The binder covered a largely helical patch on an anti-sigma factor antagonist from Candidatus Cloacimonadota, where nonpolar side chains lay beside a lysine-bearing loop. The binder was a 66-residue miniprotein that faced this patch with its first and third helices.

Target sequence: MDLDFKKDNDIGIIKISGRLVVSNAREFKENINKYIEQSRFLVLDLTDMDYIDSLGLGSLINCYKSITENDGDLYIAGLQSKPKTLFQITKAYLIFSIFDNVEEAIASLKQKIFSAVSQS

Starting binder: MESEEELYRRAEAFAERVIEAIKSGKLGSLSEEEKDEGRALQHEVLRKINRPFAKEFAYFFLSLLQ

Predicted complex (target, then binder):
Amino acid sequence: MDLDFKKDNDIGIIKISGRLVVSNAREFKENINKYIEQSRFLVLDLTDMDYIDSLGLGSLINCYKSITENDGDLYIAGLQSKPKTLFQITKAYLIFSIFDNVEEAIASLKQKIFSAVSQS
Amino acid sequence: MESEEELYRRAEAFAERVIEAIKSGKLGSLSEEEKDEGRALQHEVLRKINRPFAKEFAYFFLSLLQ
């Protein structure tokens, strides 16, 4: 598993490459905690994630819980067909906002942030 | 006796409750009794249901209740 992090203004973009599974879920958590400190609005770019198991998905849920408990949000982009099966059977697609690509996820999250700042 | 289909439907109904609790930020609102019931239910799925992806389903929800 490889993780890459970059910021686009207030949005942190985390790219997950390879496999997210029980054997590396702890490493994922440790890195994500650092990224959450830098941005509470995240896009997970899963374009190059080719596999996820139940414990790996549990780690994504925990990340989502941490972010939303701090009034942030987390969007998913580029979910591939094989990992998508697990999201469907676990109903995790009901939890996450899932976009076809990173650009759409960023645009939607920017609009959410702008609307929140513009209101009170 | 409960059929496999009825067992799986009960497991799915519990899963939907867990998902709603996560979405509302209230997973801690599940009592220990409810978590015990959920864990027992998912272990029954692992033991009795022989359909595609039932293991992945059960393991995921067990991981959320641990």
């Amino acid at each position: 598993m490889d993780l890459d992090f970059k910021k686009d203004n207030d949005i942190g973009i985390i790219k997950i490459s390879g496999r997210l599974v029980v054997s590396n879920a702890r490493e994922f958590k440790e890195n994500i905690n650092k990224y959450i400190e830098q941005s509470r609005f995240l896009v997970l770019d899963l374009t190059d994630m080719d596999y996820i198991d139940s414990l790996g998905l549990g780690s994504l849920i925990n990340c989502y819980k941490s972010i939303t408990e701090n009034d942030g949000d987390l969007y998913i982009a580029g979910l591939q067909s094989k990992p998508k099966t697990l999201f469907q059977i676990t109903k995790a697609y009901l939890i996450f906002s899932i976009f076809d690509n990173v650009e759409e996820a960023i645009a939607s999250l920017k609009q959410k942030i702008f609307s929140a700042v513009s209101q009170s | 006796m409960e059929s496999e289909e009825e067992l799986y439907r009960r497991a799915e109904a519990f899963a939907e409750r867990v998902i709603e609790a996560i979405k509302s930020g209230k997973l801690g609102s599940l009592s220990e009794e409810e978590k015990d019931e959920g864990r027992a239910l998912q272990h029954e799925v692992l033991r009795k249901i022989n359909r595609p992806f039932a293991k992945e389903f059960a393991y995921f929800f067990l991981s959320l209740l641990q």

All structures were predicted by computer, and every outcome was calculated from the modelled interface rather than measured. Each design was built on and compared with the baseline, the best sequence up to that point. Substitutions always refer to the binder.

## Design 1: F57Y + F60E + F61Y

Three phenylalanines on helix 3 were replaced. Phe57 had grazed target Ile89 and Thr90, Phe61 had rested on Thr90, and Phe60 had covered Ser54, Leu57, Gly58, Ile61 and Thr90. The combination was expected to reduce affinity and was dropped. No reliable binding pose emerged. Placing a carboxylate on the mostly nonpolar patch under Phe60 was a plausible cause, though the three effects could not be separated.

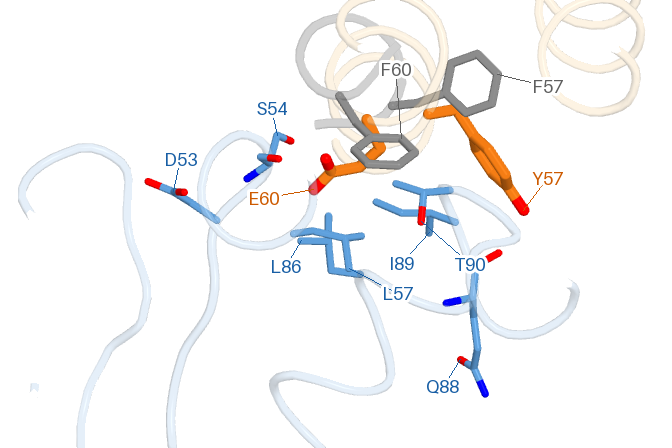
F60E and F57Y, overlaid on the earlier pose near target Leu57, Ile89 and Thr90, with old side chains gray, new ones orange and target residues blue. Throughout, dashed lines are the polar contacts of just the one model drawn; a bond that most other predictions lack is treated as absent in the text.

## Design 2: S29E

Ser29 lay in a binder loop with no lasting target contact. Glutamate there was expected to enhance affinity, and it entered the baseline. Glu29 also stayed clear of the target, while binder Lys23 gained contact with target Leu94. Any benefit was probably indirect.

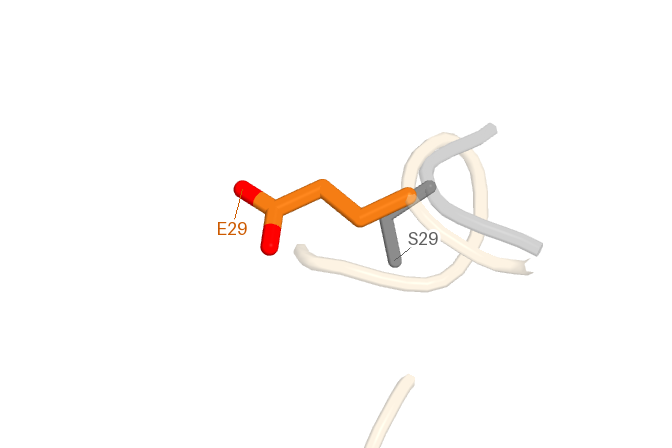
S29E, with no target residue near enough to draw.

## Design 3: Y59D

On helix 3, Tyr59 only brushed target Ser54. The change to aspartate was expected to enhance affinity and was kept. Asp59 touched Ser54 just as lightly, and the binder's loop residue Leu27 now met target Lys65. The aromatic ring appeared dispensable, but the local contacts did not explain the gain.

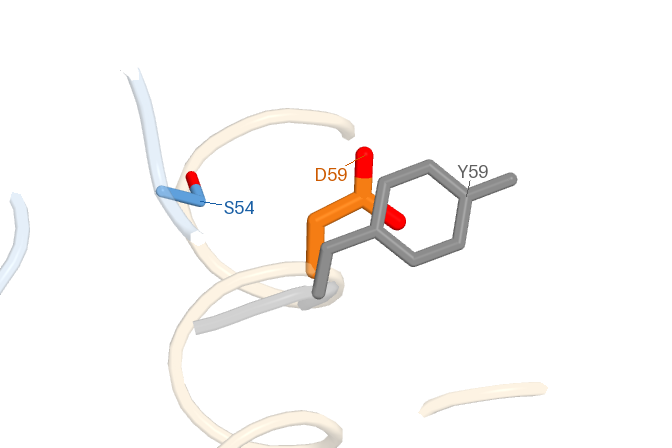
Y59D beside target Ser54.

## Design 4: F53E

Phe53, early in helix 3, lay against target Thr85 and Ile89. Predicted affinity was essentially unchanged with glutamate, so the baseline stood. Glu53 lost Thr85 but still reached Ile89, suggesting that its short aliphatic stretch supplied enough packing at this edge.

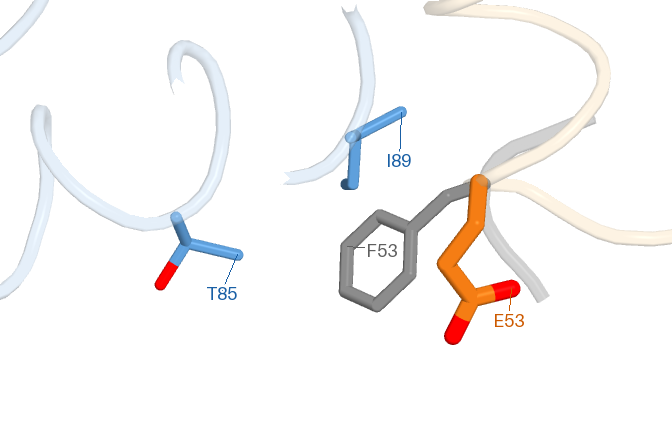
F53E with target Thr85 and Ile89.

## Design 5: S63F

Ser63, near the end of helix 3, made only glancing contact with target Ser54, Leu55 and Gly58. Phenylalanine was expected to enhance affinity and was carried forward. Its ring settled against Leu55 and Gly58. Glycine leaves a helix surface open, and a broad, flat side chain probably covered space that serine could not fill.

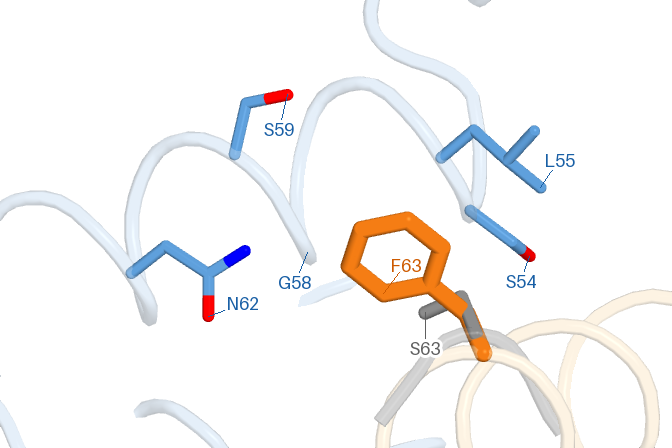
S63F near target Leu55, Gly58 and Asn62.

## Design 6: F53E + E56A + F61Y

All three positions lay on helix 3. Phe53 touched target Thr85 and Ile89, Glu56 leaned on Leu86 and made a backbone hydrogen bond to Ser54, and Phe61 rested on Thr90. Together the substitutions were expected to enhance affinity greatly, and all joined the baseline.

Tyr61 kept its packing and added a hydrogen bond to the backbone of target Thr90. Ala56 gave up Leu86 but retained the Ser54 bond, which needed no particular side chain, and Glu53 touched Ile89. On helix 1, Glu16 lost its packing and salt bridge with target Lys91, while Glu12 came into contact with it. Because F53E alone had been neutral, the new hydrogen bond and the removal of a charge beside Leu86 were the likelier contributors, though neither was tested alone.

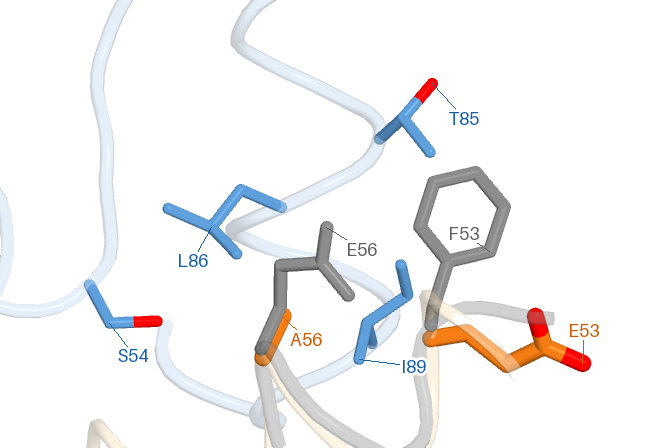
E56A and F53E with target Ser54, Thr85, Leu86 and Ile89.

## Design 7: R39K

Arg39, on helix 2, had no stable contact with the target. Lysine was expected to leave affinity about the same and was not adopted. It made no stable contact either, as suited a charge-preserving exchange away from the interface.

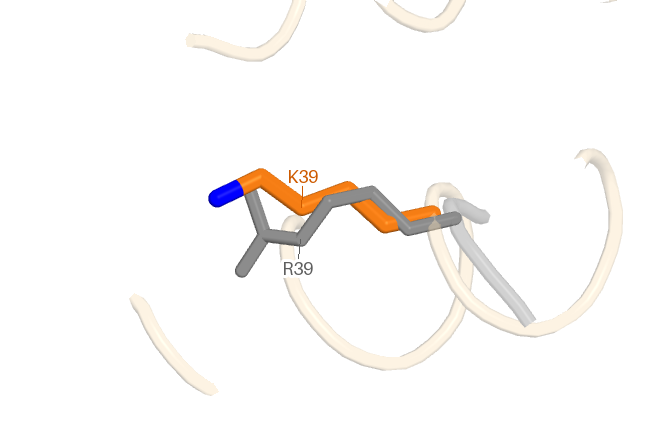
R39K, with no target residue within drawing range.

## Design 8: F57P

Phe57 sat within helix 3, against target Ile89. A large reduction in affinity was expected from proline, and the baseline was retained. Pro57 scarcely reached Ile89, and binder Glu53 lost its contact there too, although Glu12 formed a salt bridge with target Lys91. Proline lacks a backbone amide hydrogen, so it may have disturbed the helix as well as removing packing.

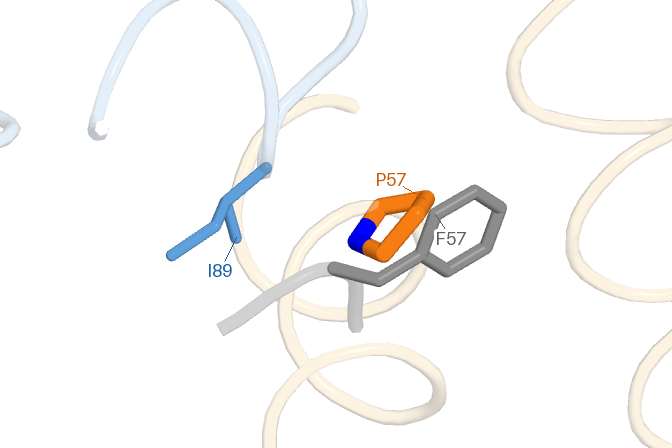
F57P near target Ile89, with the old binder overlaid on the new pose.

## Design 9: E16V + L27W + Y61H + L64F

Glu16 on helix 1 skimmed target Lys91, and Leu27 in the loop touched Lys65. On helix 3, Tyr61 packed and hydrogen-bonded at target Thr90, while Leu64 met Ile61. This set was expected to reduce affinity sharply and was discarded.

Several contacts appeared: Val16 with target Leu94, Trp27 with Thr68 and Glu69, Phe64 with Lys65 in addition to Ile61, and binder Phe57 with Thr90. However, His61 kept only its hydrogen bond, and binder Ile22 lost target Ile95. The bulkier residues may have shifted the binder off its central packing, but no single substitution could be blamed.

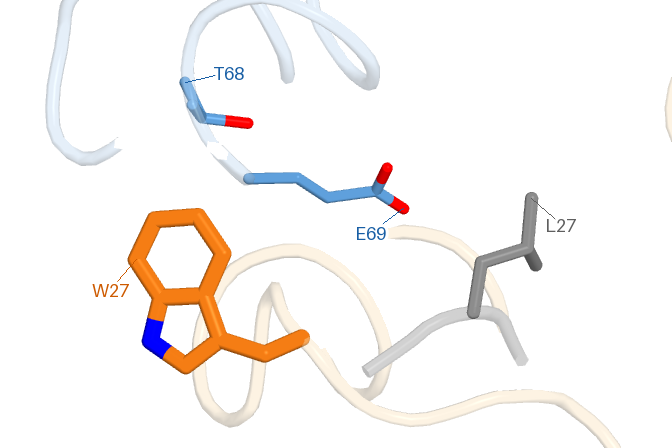
L27W near target Thr68 and Glu69, with the old binder overlaid on the new pose.

## Design 10: E16Q + F57A + Y61M

In the baseline, Glu16 lightly touched target Lys91, Phe57 lay on Ile89, and Tyr61 engaged Thr90. The three substitutions were expected to reduce affinity substantially and were not kept. Gln16 only grazed target Lys91 and Leu94, Ala57 hardly reached Ile89 and Thr90, and Met61 made no lasting contact. Binder Ile19 also lost Lys91. Removing two aromatic rings and a hydrogen bond from one region probably left it poorly covered.

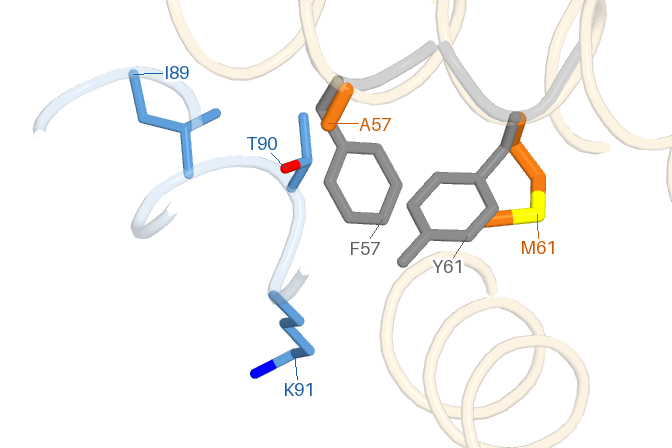
F57A and Y61M with target Ile89, Thr90 and Lys91.

## Design 11: F57Y

This design added a hydroxyl to Phe57, the ring lying on target Ile89. Affinity was expected to fall steeply, so phenylalanine stayed. Tyr57 still packed against Ile89, and binder Glu12 gained a salt bridge with target Lys91, so the contacts did not account for the loss. The hydroxyl may have been crowded or lacked a partner. This substitution could also have contributed to the result of design 1.

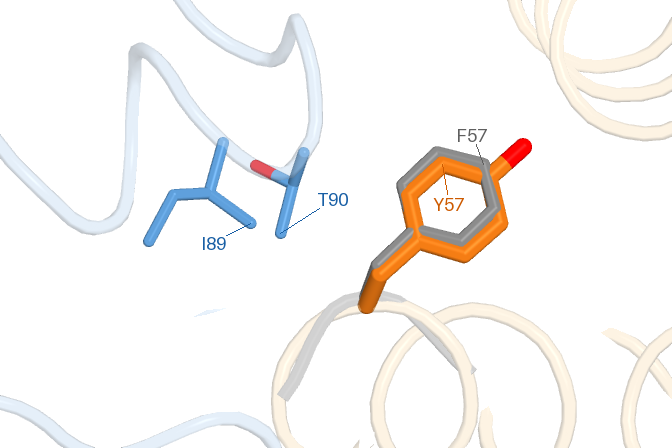
F57Y beside target Ile89 and Thr90.

## Design 12: I19E

Ile19 on helix 1 nestled against target Lys91, Leu94 and Ile95. Glutamate was expected to reduce affinity markedly and was rejected. Glu19 touched Lys91 and Ile95 but lost Leu94, while binder Ile22 picked up target Lys65. No salt bridge formed with Lys91, so the likely cost was an uncompensated charge among nonpolar side chains.

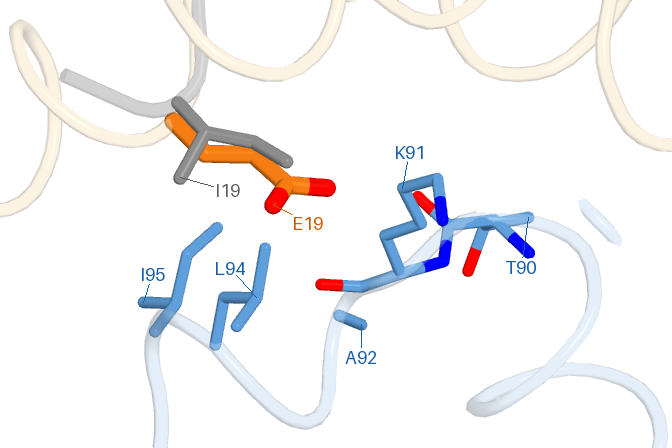
I19E with target Lys91, Leu94 and Ile95.

## Design 13: F60M

Phe60, at the center of the interface, covered target Leu57, Gly58, Ile61 and Thr90. With methionine, little change in affinity was expected, and the baseline kept phenylalanine. Met60 exchanged Gly58 for Ser54 and held the other contacts, while binder Leu64 took over Gly58. The site seemed to require nonpolar bulk more than an aromatic ring.

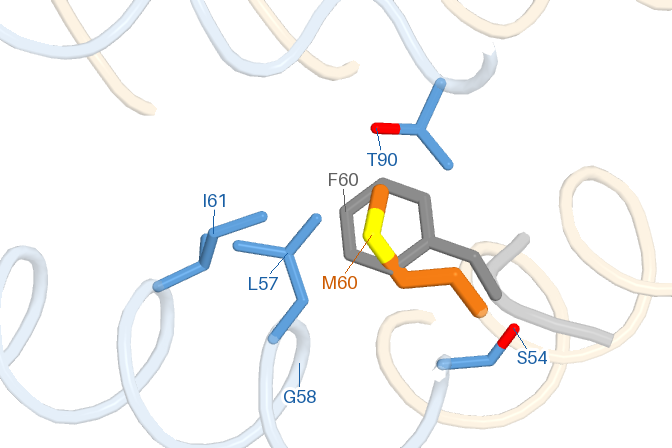
F60M among target Ser54, Leu57, Gly58, Ile61 and Thr90.

## Design 14: F63M

Methionine was next placed at Phe63, whose ring lay over target Leu55 and Gly58. Here it was expected to reduce affinity and was not carried forward. Met63 touched the same two residues, so the difference was presumably one of fit, with a rigid ring covering this surface better than a flexible chain or the original serine.

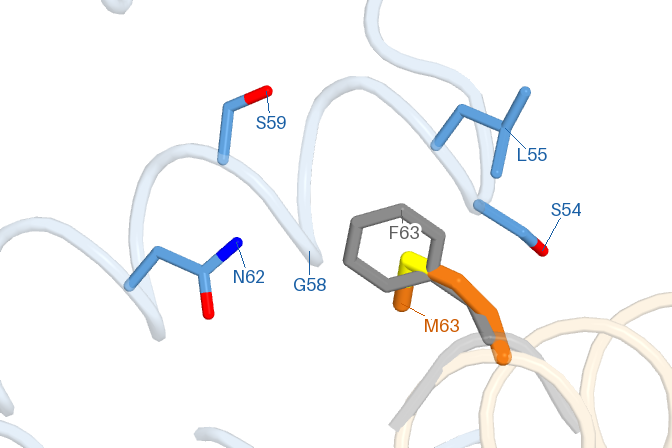
F63M near target Leu55 and Gly58.

## Design 15: Y8E + E16R + I19L + D59R

On helix 1, Tyr8 brushed target Ile89, Glu16 brushed Lys91, and Ile19 packed against Lys91, Leu94 and Ile95. Asp59 on helix 3 lightly touched Ser54. A large reduction in affinity was expected, and none of the four was kept.

Arg16 pressed against target Lys91, bringing two positive charges together. Glu8 left the target, whereas Leu19 and Arg59 preserved their predecessors' contacts. Target Lys65 switched from binder Leu27 to Ile22. Charge repulsion was the most apparent liability, although it was not isolated.

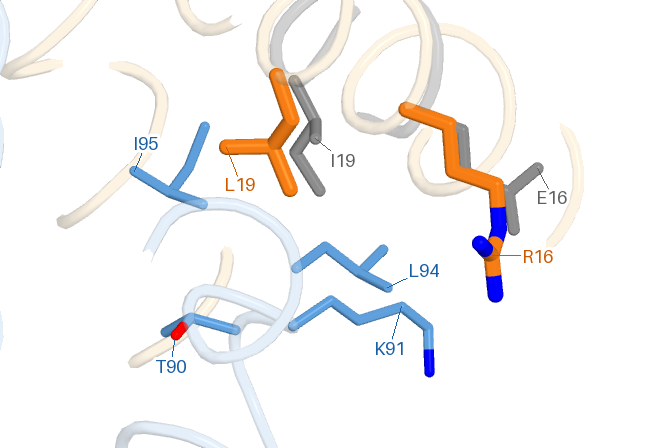
I19L and E16R with target Lys91, Leu94 and Ile95.

## Design 16: I19A + A21L + F57L + L64I

On helix 1, Ile19 contacted target Lys91, Leu94 and Ile95, while Ala21 had no lasting target contact. On helix 3, Phe57 met target Ile89 and Leu64 met Ile61. The four substitutions were expected to enhance affinity and became part of the baseline.

Ala19 held Leu94 and Ile95 but released Lys91. Leu57 and Ile64 kept their partners, and Leu21 stayed off the target. Binder Glu12 gained a salt bridge with target Lys91 and Glu16 packed on Lys91 and Leu94, while Leu27 lost Lys65. The smaller residue at 19 may have let helix 1 settle closer, but the gain belonged to the set as a whole.

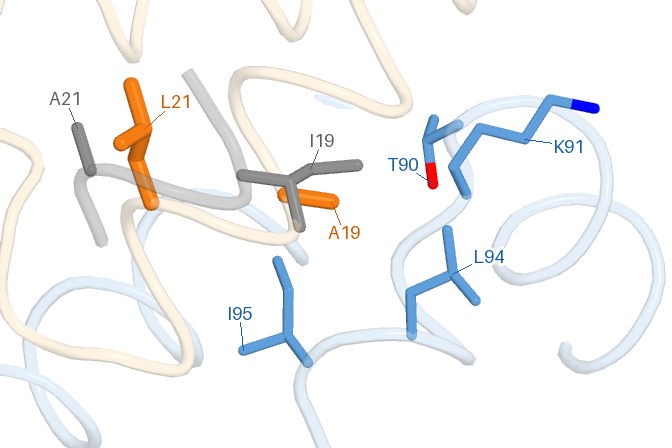
I19A and A21L with target Lys91, Leu94 and Ile95.

## What the target wanted from a binder

Design 16 was the best overall, with a confidently predicted interface and an expected affinity far above that of the start. It carried I19A + A21L + S29E + F53E + E56A + F57L + Y59D + F61Y + S63F + L64I.

Final binder: MESEEELYRRAEAFAERVAELIKSGKLGELSEEEKDEGRALQHEVLRKINRPEAKALADFYLFILQ

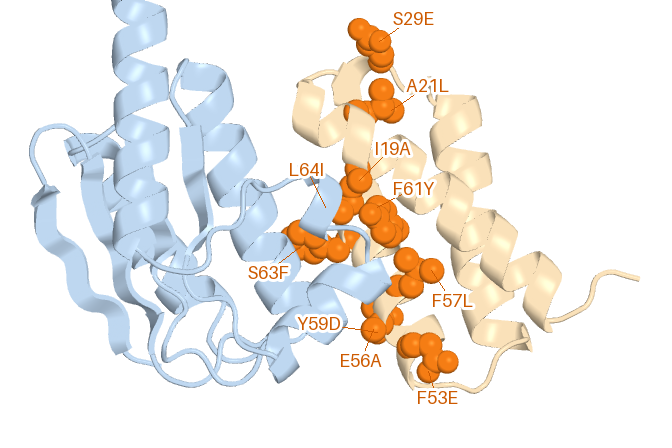
The final complex, with the target pale blue, the binder pale orange and side chains that differ from the start as orange spheres.

On binder helix 3, the predictions favored a large nonpolar residue at 60, phenylalanine or methionine, over target Leu57, Ile61 and Thr90. They preferred phenylalanine at 63, over target Leu55 and Gly58. The best designs had tyrosine at 61, both packing and hydrogen-bonding at target Thr90, phenylalanine or leucine at 57 against Ile89, and leucine or isoleucine at 64 against Ile61. Alanine sufficed at 56, where the backbone bonded to target Ser54, and positions 53 and 59 accepted acidic residues.

On helix 1, the favored arrangement placed nonpolar residues at 19 and 22 against target Ile95, with Lys23 hydrogen-bonding to its backbone. Glu12 and Glu16 both formed salt bridges with target Lys91 in the final model.

The predictions argued against proline or tyrosine at 57 and glutamate at 19. Less certainly, because they were tested only in combinations, they also disfavored a charge at 60, arginine at 16 beside target Lys91, and replacements for Tyr61 that gave up its packing.